A lysine on an exposed strand sits at the centre of this site, with a second lysine, a tyrosine and an isoleucine nearby and a helix alongside. The target is a translation initiation factor SUI1 family protein from Chloroflexota, and the binder is an antibody Fv. Nothing here rests on binding measurements: every structure and outcome is a prediction.

Target sequence: MSNNKTVWSSEEGDLRKKQSASHTKSLPPQQQTIYLHRETSGRNGTPVSLVKNLVLSAEDMKALAKKLKQQCGTGGTIKDGVIEIQGEHRQKIAEILMKLGYKVKIAGG

Starting design: VH: QVQLVQSGAEVKKPGASVKVSCKAFGYTFTGYDIHWVRQAPGQGLEWVGWINPNSGITNYAQKFQGRVTMTRDTSISTAYMELSRLRSDDTAVYYCAREAPVGFAFEIWGQGTMVTVSS VL: DIQMTQSPSSVSASVGDRVTIACRASESVMSQVNWYQQRPGKAPQLLIYAASKLQSGVPSRFSGSGSGTDFTLTINSLQPEDFATYYCQQSFMEPYTFGGGTKLEIK

Computed backbone of the complex, before any changes:
């Protein structure tokens, strides 16, 4: 449960909007498989490394994103539960995540 | 005991489709990814793709993209691979394999399904 | 795609011999290399995962080593049941590619 203090009716009333991922309880790294994808941002083709399929609280997500940005020496953001790291860093991100105990699948491309 | 059992051999003409089944026994079907690997006669092993049986998420090797579809039916613990627009070089034994929890090795293999494509 | 180059393609050996099979990745796969044994007419069977870890039920005469790009499978004191084809495989990045195989035959 997202610790949502909702009205029991299905999505109606002043609590119609469900709580965001801020109520998500983090799974241990060993119980998650993370998908790493590469994407080109916008029309200028700049690579972005995507860290997908995370099941982490908002706090743990921010901590992980900070660690990845620092270790890759680049910028990044969190968008819709996905950590975006500027540049092509999938191999380095995989190494970091595996050291933390995550299972990691790296998509080709 | 943990086991994957595949459907029987198939003979198809070029242009047809084939659907191979892989039924799981002795473990929680939704807990492990299922991979498909093929082997042409006298040749090595070639990875086709995987399916996560819980979510239905798939990923395919690029050479099969657009011709392969992997599905599953969790109510009968069965994964499927369908390959369309068959050609003679698709003649192979098709294996399903369960991914191990560590190292992404293929720990459990089905017995294989021979698919022969001939005119 | 990461290519896995396996050598030799075949080897002839006697019961009791030691055999080493090499596998080279075209780029680093860290330690994500697995080794399989395939007997004629049978499905492959996992021997080694994560480069050096022995799969449950596999005899200790099998061992693996390596990291990065260079990997080996060693079979100490060959037994009659070891005459088969051996494949390495990287599971680091999709598509998961296999080596071309090494056929181990009785001398």

Binder residues are marked HC (heavy chain) or LC (light chain), and unmarked residues belong to the target. Numbering runs sequentially along each chain.

At the start, HC Asp33 and HC Glu99 form salt bridges with the central lysine, Lys105. HC Trp50 rests against Tyr35 and Lys105, and HC Phe104 lies along Lys103, Val104 and Lys105. LC Met30 and LC Phe92 cover the helix, while LC Glu94 hydrogen-bonds to Ile106, backbone to backbone.

## Variant 1: HC 57, 101 and 103

What happens on changing HC isoleucine 57 to valine, HC proline 101 to lysine and HC glycine 103 to tyrosine?

Result: A predicted gain, and this becomes the working design. HC Val57 gives up most of the contact with Tyr35, HC Lys101 keeps the backbone hydrogen bond to Lys103, and HC Tyr103 brushes that same lysine. Lys103 also gains a salt bridge with HC Glu99 and a backbone hydrogen bond with HC Ala100, while HC Phe104 comes away from Lys103 and Val104. The new polar contacts may explain the gain, but no single substitution can be credited.

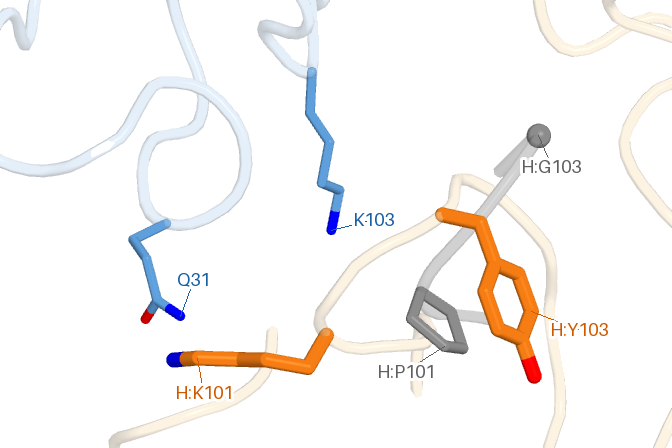
HC proline 101 to lysine and HC glycine 103 to tyrosine near Gln31 and Lys103, with old side chains gray, new ones orange and target residues blue. Only one of the repeated predictions is pictured each time, with dashes for its possible hydrogen bonds; some don't hold up in repeat predictions, and the text doesn't count them.

## Variant 2: HC 101 and LC 27

How does HC lysine 101 to glutamate fare alongside LC glutamate 27 to isoleucine?

Result: Predicted binding is weaker. HC Glu101 loses the backbone hydrogen bond and only grazes Gln30 and Lys103, while LC 27 stays at the fringe of Gln91. An acid near a lysine looks attractive, but the lost bond may matter more, even with a new one between HC Asp33 and Tyr35.

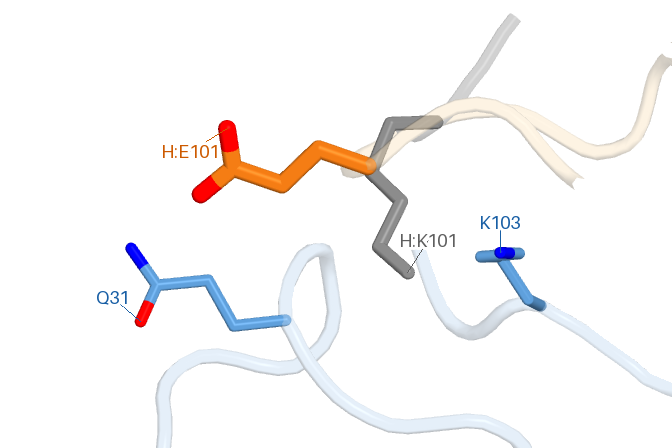
HC lysine 101 to glutamate, with Gln31 and Lys103.

## Variant 3: HC 52 and LC 30

What about HC asparagine 52 to alanine with LC methionine 30 to serine?

Result: The variant comes out far behind in the prediction. In the working design, HC Asn52 hydrogen-bonds to Tyr35 and LC Met30 leans on Glu95. Shorter side chains could forfeit both contacts, but the complex cannot be modelled reliably enough to tell.

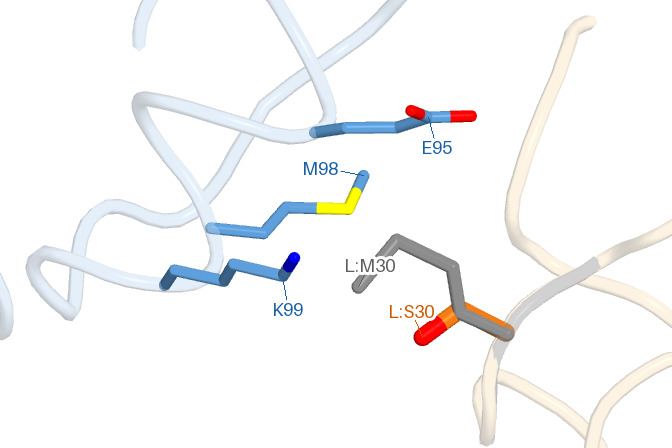
LC methionine 30 to serine, laid onto the earlier pose beside Glu95, Met98 and Lys99.

## Variant 4: LC 28

What does LC serine 28 to tyrosine do on its own?

Result: It brings a large predicted loss. LC Ser28, in CDR-L1, has no lasting contact with the target, yet with tyrosine there the binder's placement becomes uncertain. The contacts do not explain why.

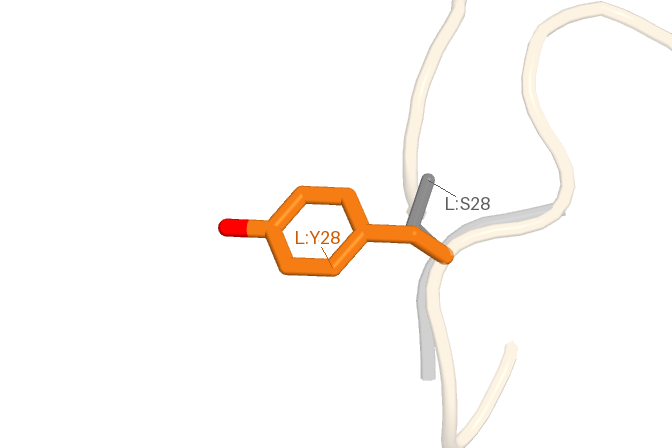
LC serine 28 to tyrosine, laid onto the earlier pose, with no target residue close enough to draw.

## Variant 5: HC 102 and 103

How does CDR-H3 take HC valine 102 to lysine and HC tyrosine 103 to leucine?

Result: This pair is far inferior by the score. Both original residues skim Lys103, and HC Val102 also reaches Gln30. The variant yields no trustworthy arrangement. Added positive charge near Lys103 could be unfavorable, but its effect cannot be separated from removing the aromatic ring.

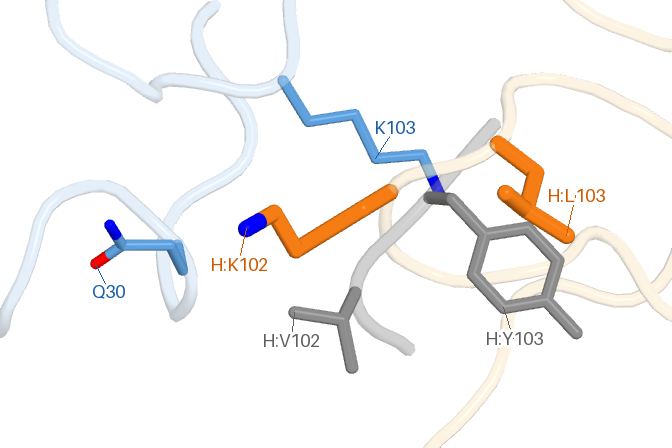
HC valine 102 to lysine and HC tyrosine 103 to leucine, with Gln30 and Lys103.

## Variant 6: HC 102 and 104

What follows from HC valine 102 to glutamine and HC phenylalanine 104 to threonine?

Result: Predicted binding is stronger, and both substitutions are carried forward. HC Gln102 stays in light contact with Gln30 and Lys103. Where the phenylalanine pressed against Lys105, HC Thr104 only brushes the two lysines. Elsewhere, LC Met30 settles onto Met98 and HC Trp50 loses its packing with Tyr35. Polar side chains may suit this charged strand, though the local contacts offer no clear explanation.

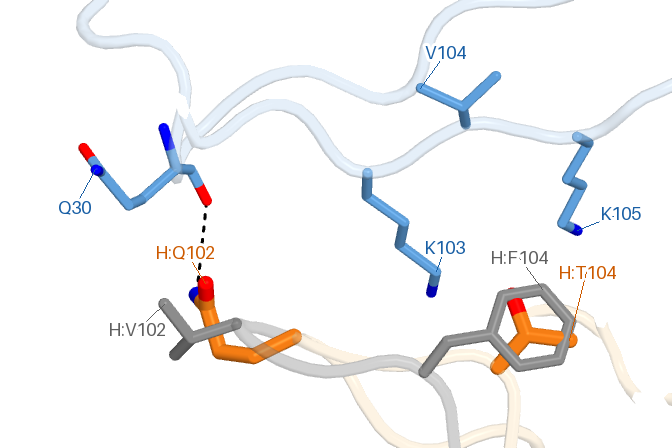
HC phenylalanine 104 to threonine and HC valine 102 to glutamine, with Gln30, Lys103, Val104 and Lys105.

## Variant 7: HC 104 and LC 30

Where do HC threonine 104 to aspartate and LC methionine 30 to histidine lead?

Result: To a large predicted loss. The working design has HC Thr104 near both lysines and LC Met30 against Glu95 and Met98, whereas the variant cannot be placed with confidence. A rigid, polar histidine may fit the helix poorly, or the aspartate may be costly so near other binder acids.

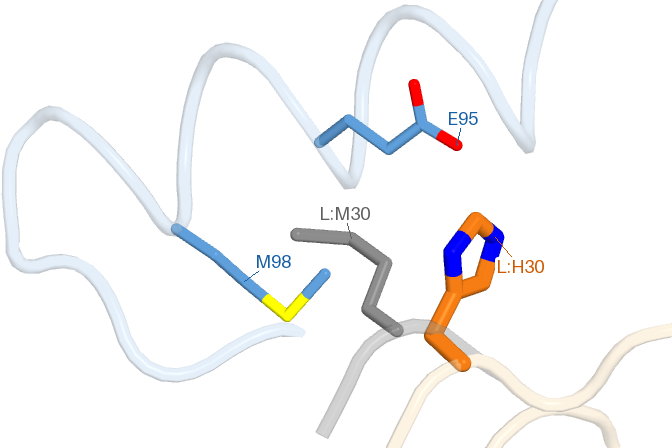
LC methionine 30 to histidine, with Glu95 and Met98.

## Variant 8: HC 104 and LC 92

What is the effect of HC threonine 104 to proline plus LC phenylalanine 92 to tyrosine?

Result: Predicted binding is much weaker. The binder shifts, bringing HC Pro104 and HC Glu99 against Lys103. LC Tyr92 keeps Gln91, Met98 and Ile106 but loses Ala94, and LC Glu94 parts from Ala107. Either proline's backbone constraint or the added hydroxyl could be disturbing the LC's fit.

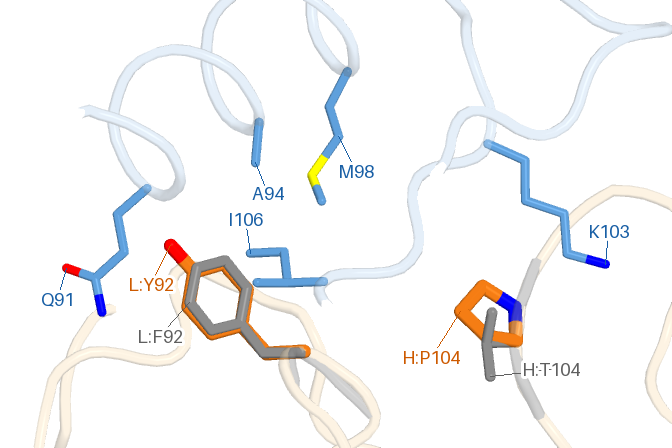
LC phenylalanine 92 to tyrosine and HC threonine 104 to proline, with the old binder laid onto the new pose beside Gln91, Ala94, Met98, Lys103 and Ile106.

## Variant 9: LC 30

How does LC methionine 30 to serine do by itself?

Result: It comes out behind in the prediction. Methionine spans Glu95 and Met98, while serine makes no stable contact, presumably for lack of reach. The loss is smaller than in variant 3, hinting that replacing HC Asn52 contributed there, although the working design has since changed.

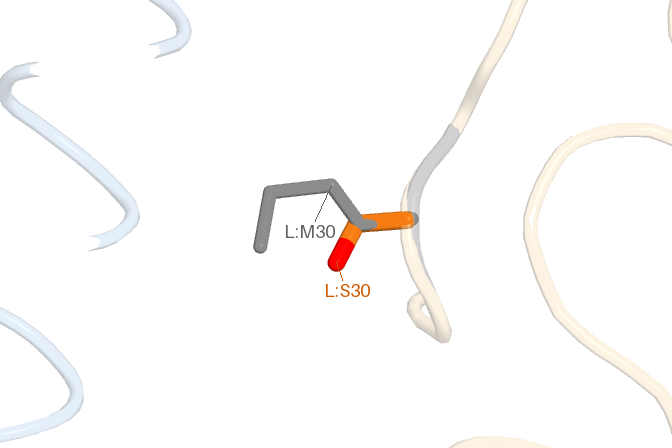
LC methionine 30 to serine, with the old binder laid onto the new pose and no target residue near enough to show.

## Variant 10: LC 32 and 92

What comes of LC glutamine 32 to phenylalanine with LC phenylalanine 92 to tyrosine?

Result: The variant is far inferior by the score. LC 32 meets Met98 either way. LC Tyr92 keeps Gln91 and Ile106 and adds a hydrogen bond to Gln91, but leaves Ala94 and Met98. LC Met30 also loses Met98, and LC Glu27 its hydrogen bond to Gln91. HC Trp50 returning to Tyr35 and a backbone bond between LC Glu94 and Gly108 do not compensate.

Both variants with LC Tyr92 lose Ala94, suggesting that this nonpolar spot disfavors the hydroxyl, though neither tests it alone.

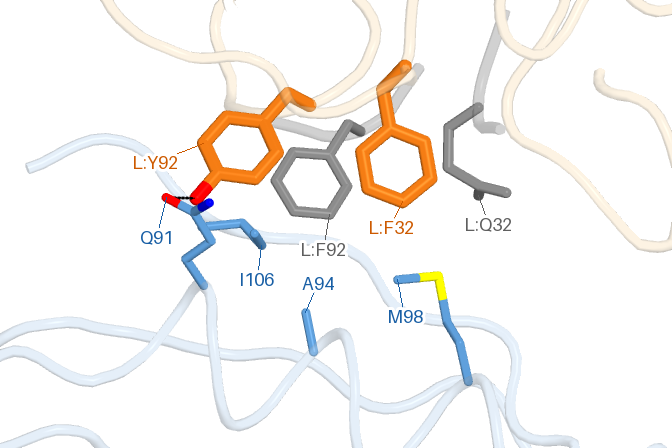
LC phenylalanine 92 to tyrosine and LC glutamine 32 to phenylalanine, with Gln91, Ala94, Met98 and Ile106.

## Variant 11: LC 96

What happens with LC tyrosine 96 to tryptophan?

Result: It is superior by the score and joins the working design. The tyrosine in CDR-L3 hardly reaches Lys105, whereas tryptophan lies against it. Packing also appears between HC Trp50 and Tyr35, HC Glu99 and Lys105, and HC Thr104 and Lys103. Lysine has a long hydrocarbon stem beneath its charge, and the broader ring probably covers it better.

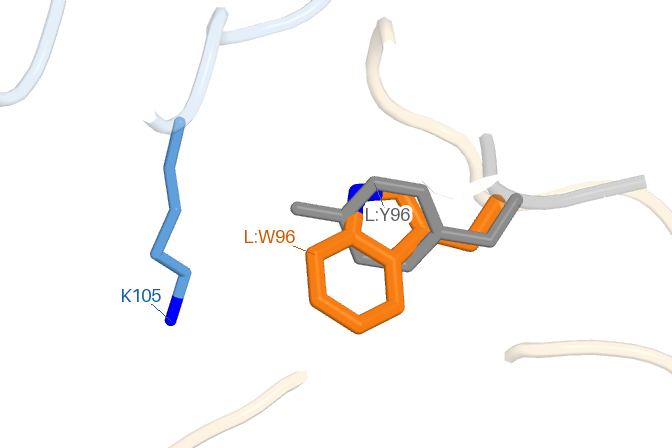
LC tyrosine 96 to tryptophan, with Lys105.

## Variant 12: HC 99

How does the design respond to HC glutamate 99 to methionine?

Result: With a predicted loss. The glutamate lies against Lys103 and Lys105 and forms salt bridges with both. Methionine holds no contact, and the binder sits differently. The two side chains are similar in length, so the missing charge is the likely cause.

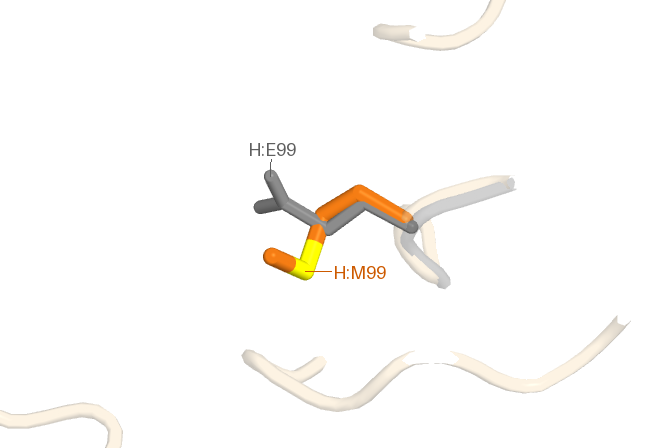
HC glutamate 99 to methionine, with the old binder laid onto the new pose and no target residue within drawing range.

## Variant 13: HC 100

What does HC alanine 100 to tyrosine bring?

Result: The prediction is about level, and the alanine stays. The hydrogen bond to Lys103 survives, as is reasonable for a backbone contact. The ring adds no new interaction, and HC Glu99 loses its packing against Lys105.

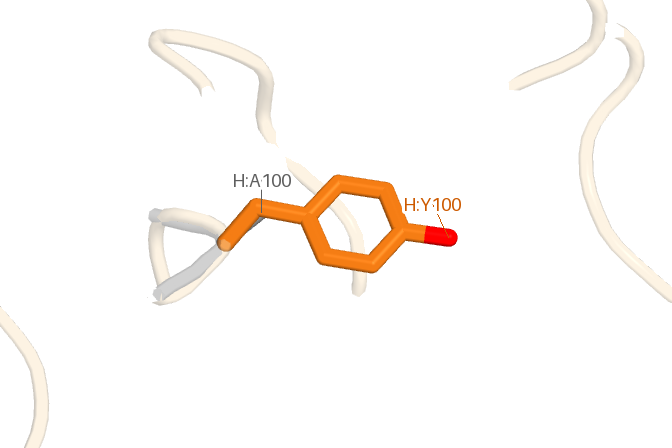
HC alanine 100 to tyrosine, with the old binder laid onto the new pose and no target residue close enough to appear.

## Variant 14: LC 30 and 93

What if LC methionine 30 to serine is paired with LC methionine 93 to isoleucine?

Result: The pair comes out ahead in the prediction, and both are kept. LC Ser30 only grazes Glu95 and Met98, where methionine sat snugly, while LC Ile93 retains the contacts with Gln91 and Ile106. Since serine alone is a loss in variant 9, the stiffer, branched isoleucine may be responsible. However, it is never tested alone, LC Trp96 has arrived in between, and the contacts do not explain the gain.

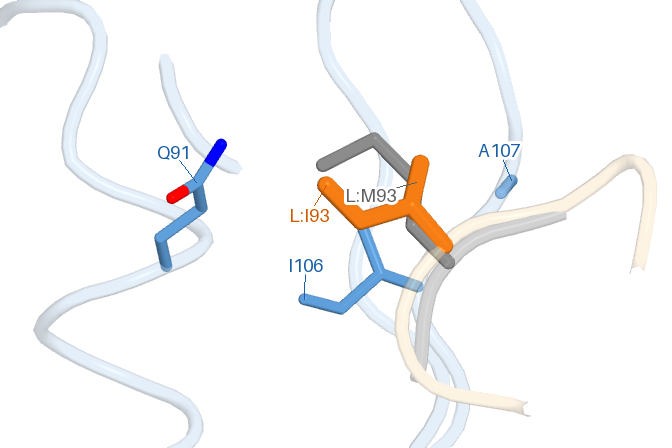
LC methionine 93 to isoleucine, with Gln91, Ile106 and Ala107.

## Variant 15: HC 33 and 103

How do HC aspartate 33 to serine and HC tyrosine 103 to arginine fare?

Result: Predicted binding is far weaker. No dependable complex emerges, so any reason is inferred. Serine cannot reproduce the salt bridge to Lys105, and arginine puts a positive charge where tyrosine skimmed Lys103. Both plausibly worsen the charge match.

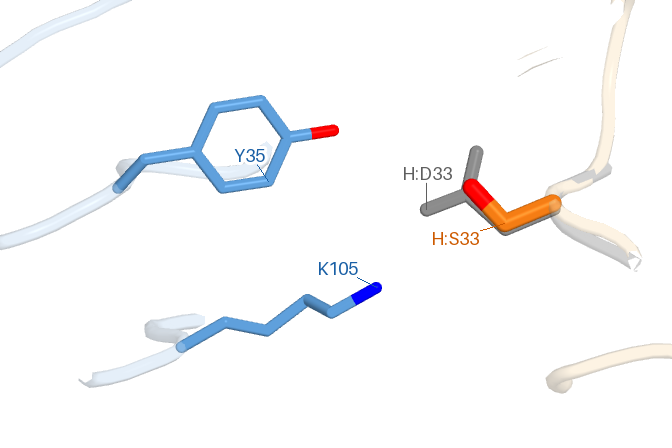
HC aspartate 33 to serine, laid onto the earlier pose beside Tyr35 and Lys105.

## Variant 16: HC 33

What about HC aspartate 33 to methionine alone?

Result: A large predicted loss. The salt bridge to Lys105 disappears, methionine finds no steady partner, and the binder takes a different position. With only this residue changed, the acid in CDR-H1 looks like an anchor for the interface.

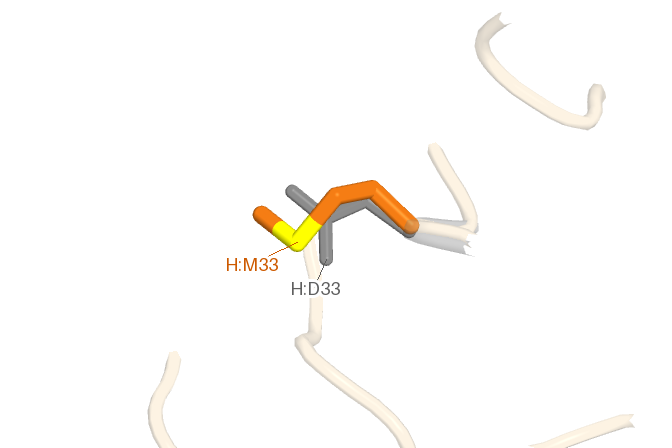
HC aspartate 33 to methionine, with the old binder laid onto the new pose and no target residue near enough to draw.

## The resulting design

Variant 14 is the best overall, far ahead of the start in the prediction and with a confidently modelled interface. It carries HC Val57, HC Lys101, HC Gln102, HC Tyr103 and HC Thr104, along with LC Ser30, LC Ile93 and LC Trp96.

Final design: VH: QVQLVQSGAEVKKPGASVKVSCKAFGYTFTGYDIHWVRQAPGQGLEWVGWINPNSGVTNYAQKFQGRVTMTRDTSISTAYMELSRLRSDDTAVYYCAREAKQYTAFEIWGQGTMVTVSS VL: DIQMTQSPSSVSASVGDRVTIACRASESVSSQVNWYQQRPGKAPQLLIYAASKLQSGVPSRFSGSGSGTDFTLTINSLQPEDFATYYCQQSFIEPWTFGGGTKLEIK

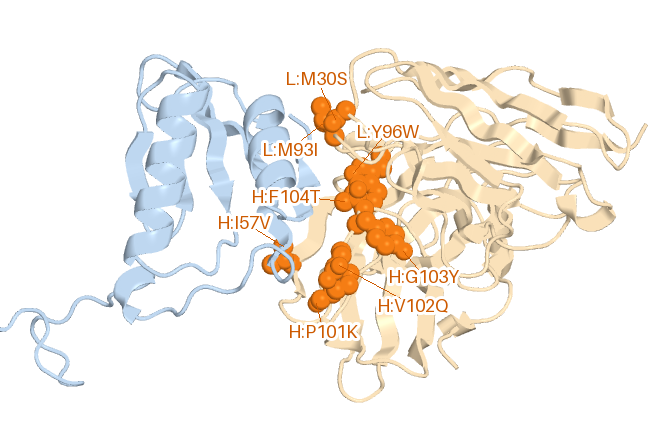
The whole final complex, target pale blue and binder pale orange, with side chains that differ from the start as orange spheres.

## What this target wants

Above all, the predictions favor acids facing the strand's lysines: HC Asp33 for Lys105, and HC Glu99 for both Lys103 and Lys105. They also favor a broad aromatic ring at LC 96 against Lys105. HC 100 and HC 101 hold Lys103 through backbone hydrogen bonds, and HC Trp50 covers Tyr35.

Toward the helix, the preference is for nonpolar side chains, with LC Phe92 and LC Ile93 against Gln91 and Ile106. LC Gln32 meets Met98, and the LC Glu94 backbone pairs with Ile106. The best choice at LC 30 appears to depend on its surroundings.

The predictions argue against removing either key acid or putting tyrosine at LC 28. On the less direct evidence of paired substitutions, they also disfavor tyrosine at LC 92, glutamate at HC 101, positive charge at HC 102 or HC 103, and aspartate or proline at HC 104.